The target is an acylphosphatase from Chloroflexota, an enzyme that hydrolyzes acyl phosphates.

Target sequence: MKTVELTVRGRVQGVGFRIFVAMTADRLKISGWVKNLPDGSVQIRATAPRLVIDELITAIGVGPRGSRVEQVETRKQKTPGNLPGGFEIRQGFAIAEFRDGGDG

Starting design, a 90-residue helical minibinder: SAAERRARRRRLLQIMRKLQREMEGLASALARRDSAEDKRDGHEVRVLIRDLQALMRRARGDRDLEDVYVKLDVIQDRAQELFEAYRARQ

Co-folded model of the target and the binder:
Amino acid sequence: MKTVELTVRGRVQGVGFRIFVAMTADRLKISGWVKNLPDGSVQIRATAPRLVIDELITAIGVGPRGSRVEQVETRKQKTPGNLPGGFEIRQGFAIAEFRDGGDG
Amino acid sequence: SAAERRARRRRLLQIMRKLQREMEGLASALARRDSAEDKRDGHEVRVLIRDLQALMRRARGDRDLEDVYVKLDVIQDRAQELFEAYRARQ
Repeated sequence: MKTVELTVRGRVQGVGFRIFVAMTADRLKISGWVKNLPDGSVQIRATAPRLVIDELITAIGVGPRGSRVEQVETRKQKTPGNLPGGFEIRQGFAIAEFRDGGDG
Repeated sequence: SAAERRARRRRLLQIMRKLQREMEGLASALARRDSAEDKRDGHEVRVLIRDLQALMRRARGDRDLEDVYVKLDVIQDRAQELFEAYRARQ
């Protein structure tokens, strides 16, 4: 199992991108989340086997109709001891006060 | 395949139902406040709930799901903005 944080830049907000990512992640059995960042990018946390993460990254590069993915930045992350059950769409910074488990 | 389409539809409806529950909570929270801004925002959240419910009816058919994704993304962004305003006012 590997955990990555992906930052996706381009025309990726307001085009159904988060829903696309969530549906893809559910089909691929990826644990994690997706959210919009204030700078116009989309941030994704994904925990899965390496080949499954590679599959997600490939799908993200295509994206839904109406999107234009210009950059995907990947950073390795420590795999959490307690994996979240499934994949969720998170609200922005202000909504996630209880869901983030404090300071993250 | 037909099975994959059903599974995608089921998951999409699950996402929308979760969002509806969150928006209903926000509408209830706004209804407990008295300011003109909170009352206007509460009304807008209820309109968004009706829009979401209409979108869920569309999603049950064999329709272009990417249009549903776009509209859902827009509803979610607006709901997020209203939540931020709610939090900022206390």

The target's site includes the G14–G16 loop, a helix bearing R18, I19, F20, M23 and D26, and, elsewhere in the chain, N36, R65 and the stretch from F87 to F98. All structures and binding effects here are predicted, not measured. Each step mutates the best design so far, called the reference.

## Step 1: V74R

What is the verdict on V74R: a help, a hindrance, or neither for binding?

Prediction: A help. Valine and arginine at this helix 3 position both only graze target G14 in this comparison, so the contacts leave the gain unexplained. V74R joins the reference.

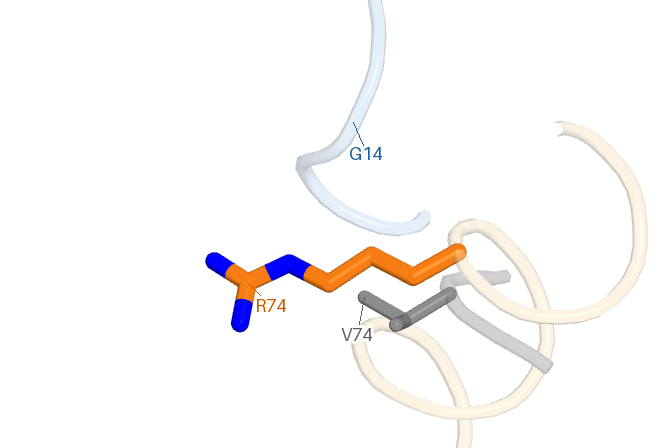
V74R beside target G14, with the old side chain gray, the new one orange and target residues blue. The close-ups each come from a single predicted structure, whose polar contacts are dashed; only those that persist from model to model count as bonds in the text.

## Step 2: S28D and Y69M

Is S28D with Y69M deleterious to binding?

Prediction: No, it is advantageous. On helix 3, methionine keeps tyrosine's packing against target I19 and F20 and also reaches M23, which binder R11 lets go. Position 28, on helix 1, has no lasting contact either way. Flexible methionine may fit the hydrophobic patch better, but neither mutation is tested alone. Both are kept.

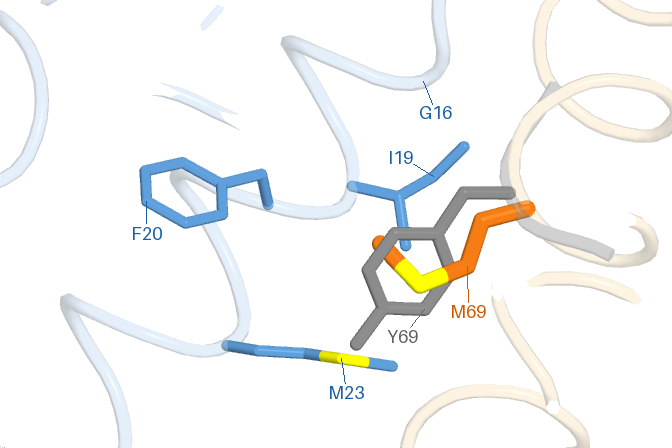
Y69M with target I19, F20 and M23.

## Step 3: D77N

Is D77N worth making?

Prediction: Not for binding; little change is expected. On helix 3, asparagine replaces the salt bridge to target R18 with a hydrogen bond and keeps the one to N36, which apparently suffices. The reference stands.

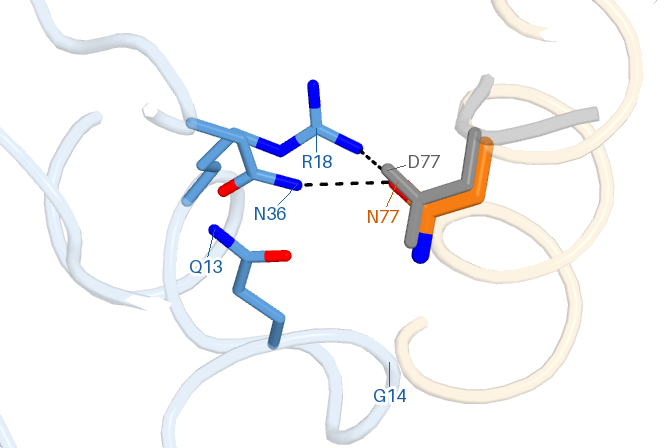
D77N with target R18 and N36.

## Step 4: D73S and R74T

Do D73S and R74T together help, hinder, or neither?

Prediction: They hinder greatly. Binder D73, on helix 3, hydrogen-bonds to the target backbone at G14, V15 and G16 and forms a salt bridge with R18. Serine retains only the G16 bond. Threonine loses the G14 backbone bond that R74 makes in the current reference, though binder D77 gains one. Either mutation could be responsible, and both are dropped.

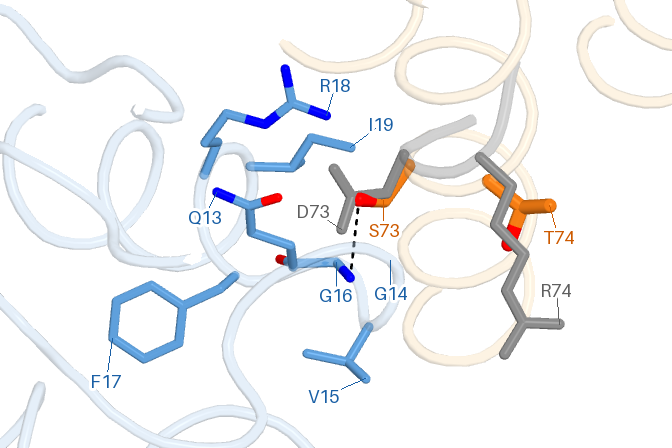
D73S and R74T with target residues Q13 to I19.

## Step 5: D77R

Is D77R deleterious to binding?

Prediction: Yes, deleterious. The salt bridge to target R18 and hydrogen bond to N36 give way to glancing contact. Since neutral asparagine is tolerated, the likely trouble is lost polar bonding or a long, positive side chain near R18. D77 stays.

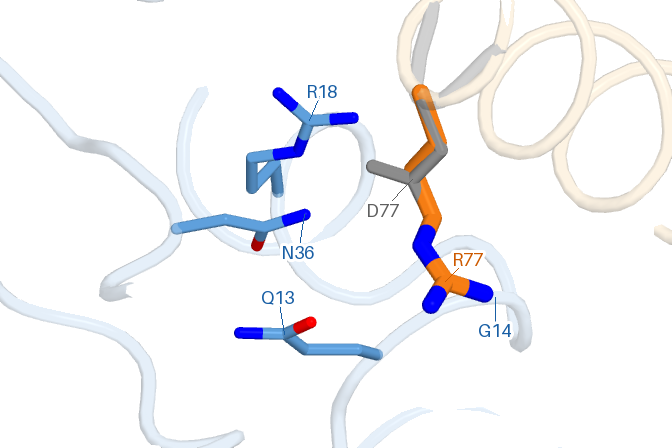
D77R with target Q13, G14, R18 and N36.

## Step 6: D73E and R74V

How about D73E with R74V: worth it?

Prediction: Probably not; binding is predicted to fall sharply. Glutamate keeps the salt bridge to target R18 but loses the backbone bonds to G14–G16, and valine loses hold of G14. The binder's R11 bridge to target D26 and M69 contact with target F20 also go. Charge alone seems insufficient, though the two mutations' effects cannot be separated. Neither is kept.

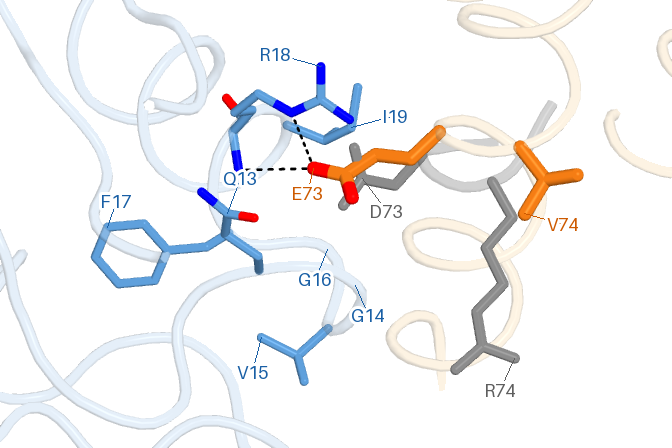
D73E and R74V with target G14, V15, G16 and R18.

## Step 7: D73R

Is D73R a help, a hindrance, or neither?

Prediction: A major hindrance. The variant cannot be placed reliably on the target, so its contacts are unknown. Arginine is plausibly too long for aspartate's niche against the loop, and it shares the charge of target R18. D73 stays.

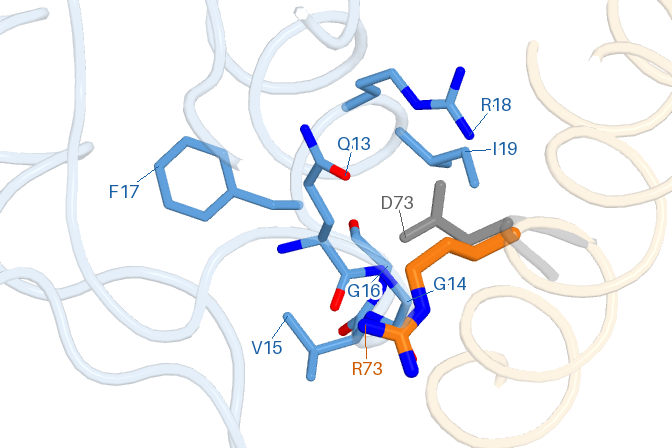
D73R laid onto the reference pose, with target residues Q13 to I19.

## Step 8: D73V

Does D73V harm binding?

Prediction: Yes, severely. Again, no trustworthy arrangement of the complex emerges. Valine is compact, but its side chain can neither accept hydrogen bonds from the loop nor pair with target R18, suggesting that aspartate's polar chemistry matters. The reference is unchanged.

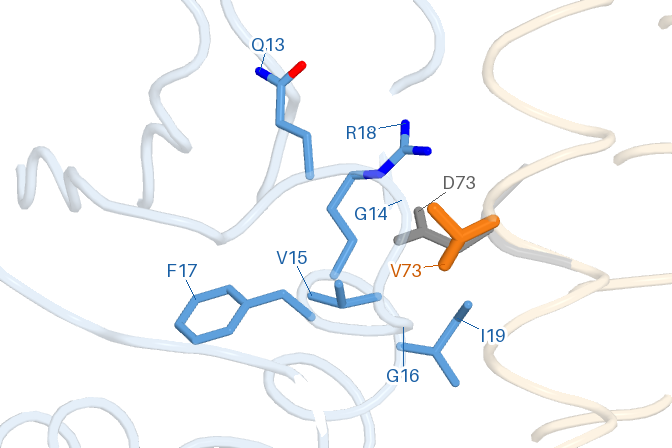
D73V overlaid on the reference pose, with target G14, V15, G16 and R18.

## Step 9: L12F

Would L12F be worthwhile?

Prediction: Probably not; weaker binding is expected. On helix 1, phenylalanine keeps leucine's contact with target M23 and adds I19. However, binder M69 loses target M23, and binder D73 stops packing against target G14. The ring may crowd the interface, and L12 is retained.

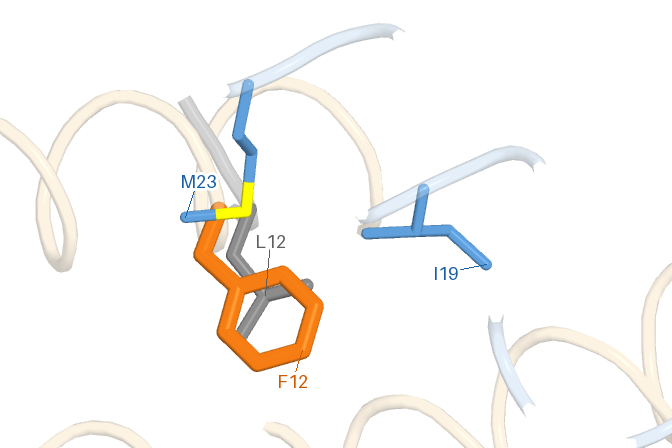
L12F with target I19 and M23.

## Step 10: R11D

What is the verdict on R11D: help, hindrance, or neither?

Prediction: A hindrance. From helix 1, arginine forms a salt bridge with target D26 and a hydrogen bond to the target's F87 backbone. Aspartate loses both and sets a negative charge near D26, probably repelling it. R11 stays.

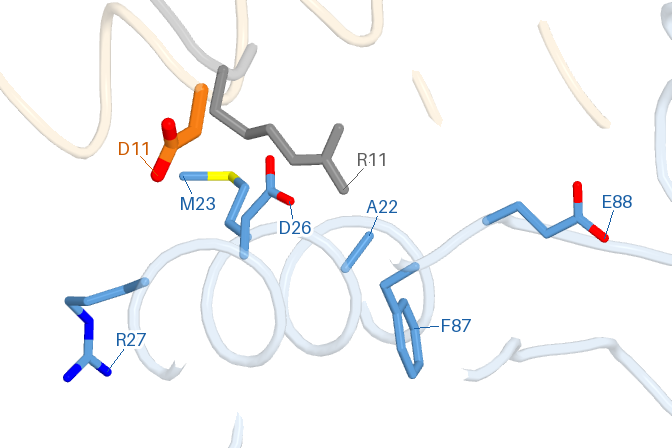
R11D with target M23, D26 and F87.

## Step 11: R21Q

Is R21Q deleterious to binding?

Prediction: No, it is neutral. This helix 1 arginine only brushes target I95. Glutamine rests against it more fully, with no evident benefit, and is not adopted.

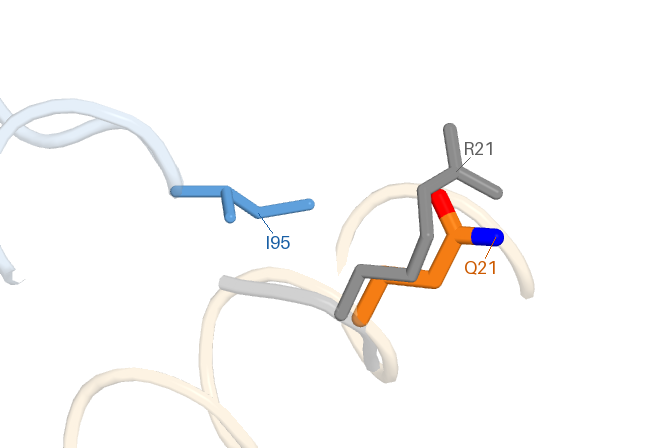
R21Q beside target I95.

## Step 12: R8V and V70I

Are R8V and V70I worth making together?

Prediction: Probably not; binding is predicted to fall. Position 8 on helix 1 still meets target M23, and position 70 on helix 3 still meets target V15, but binder M69 loses M23. The new shapes may disturb nearby packing, though neither can be singled out. Both are discarded.

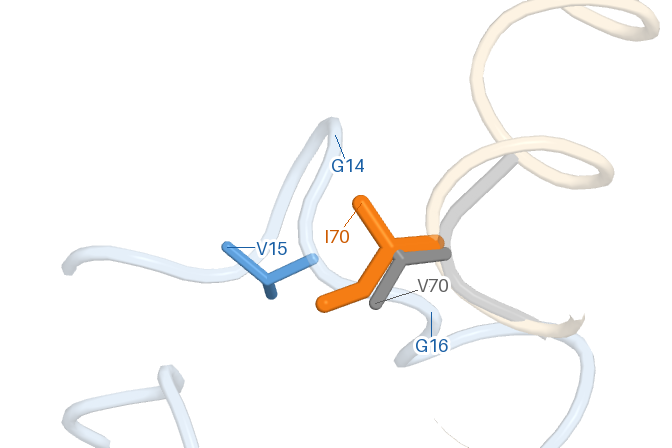
V70I with target G14, V15 and G16.

## Step 13: Q76A

Does Q76A help, hinder, or neither?

Prediction: Neither, really. Shortening this helix 3 side chain removes most of its packing against target R18. Other contacts shift both ways: binder R11, for example, gains target M23 but loses its salt bridge to D26. Glutamine seems dispensable, but the reference keeps it.

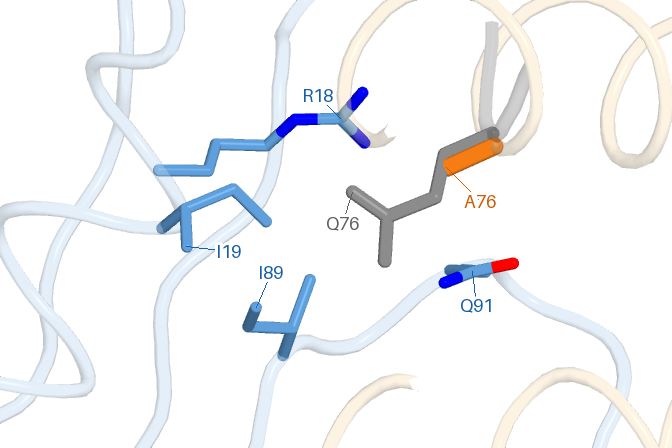
Q76A with target R18 and Q91.

## Step 14: Y86S

Is Y86S detrimental to binding?

Prediction: No, it is neutral. Near the end of helix 3, serine still touches target F98, and small contacts appear elsewhere, including binder Q76 with target Q91. The aromatic ring seems unnecessary. The reference stands.

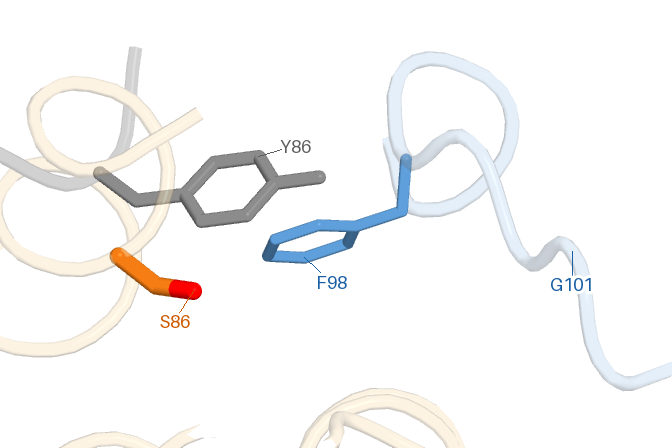
Y86S with target F98 and G101.

## Step 15: L72V

How about L72V: worth it?

Prediction: Probably, yes. A gain in binding is expected. On helix 3, valine preserves leucine's contact with target I19. Binder L12 and I15 now reach I19 too, while binder D73 stops touching it. The smaller side chain may let helix 1 settle closer. L72V is carried forward.

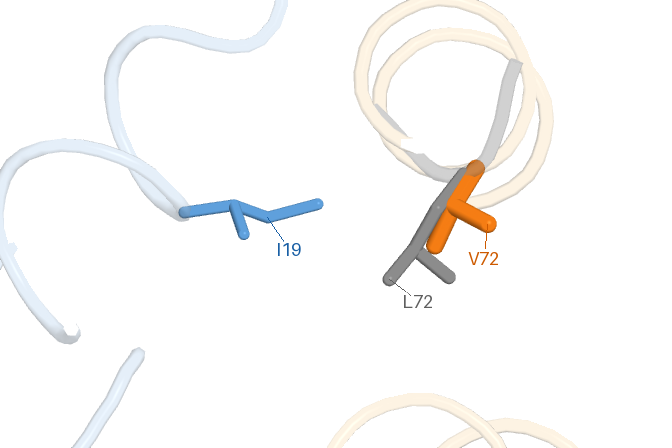
L72V beside target I19.

## Step 16: R8E and G42A

Are R8E and G42A a help, a hindrance, or neither?

Prediction: A hindrance. Glutamate still lies against target M23, and position 42 on helix 2 has no persistent target contact either way. Binder L12, I15 and R74 lose packing with target I19, I89 and G14, respectively. The charge reversal or the added methyl group may shift the helices. Neither is kept.

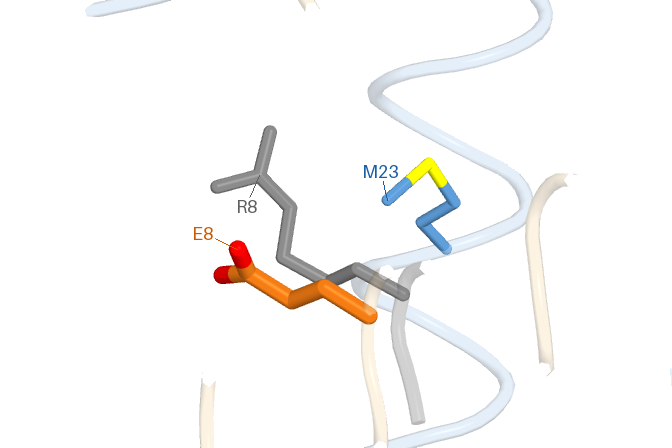
R8E beside target M23.

## What the target wants

The best design carries S28D, Y69M, L72V and V74R. It is predicted to bind far better than the start, with a confidently modelled interface.

Final sequence: SAAERRARRRRLLQIMRKLQREMEGLADALARRDSAEDKRDGHEVRVLIRDLQALMRRARGDRDLEDVMVKVDRIQDRAQELFEAYRARQ

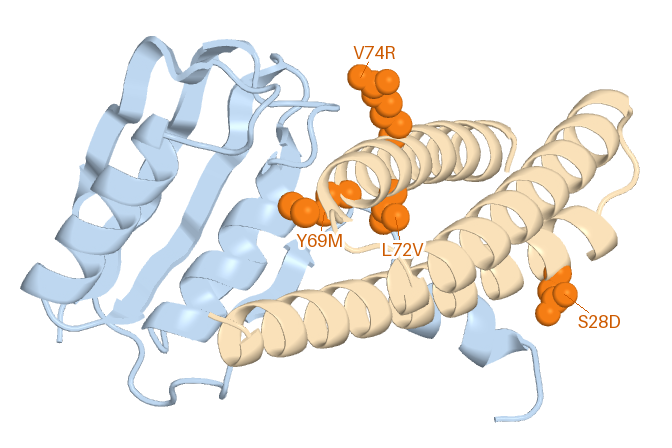
The final complex, with the target pale blue, the binder pale orange and side chains that differ from the start as orange spheres.

Above all, the predictions favor aspartate at binder position 73, bonding to the target's G14–G16 backbone and pairing with R18. Around it, they favor arginine at 74 and aspartate or asparagine at 77, with arginine at 11 facing target D26.

Over the target's I19, F20 and M23, they favor modestly sized hydrophobic side chains: binder L12, I15, M69 and V72. Binder Q80 and F83 meet the target's G92–F98 stretch but are untested, while positions 21, 76 and 86 tolerate the substitutions tried.

The predictions argue against replacing binder D73, putting a bulky ring at position 12, or placing like charges opposite target R18 and D26.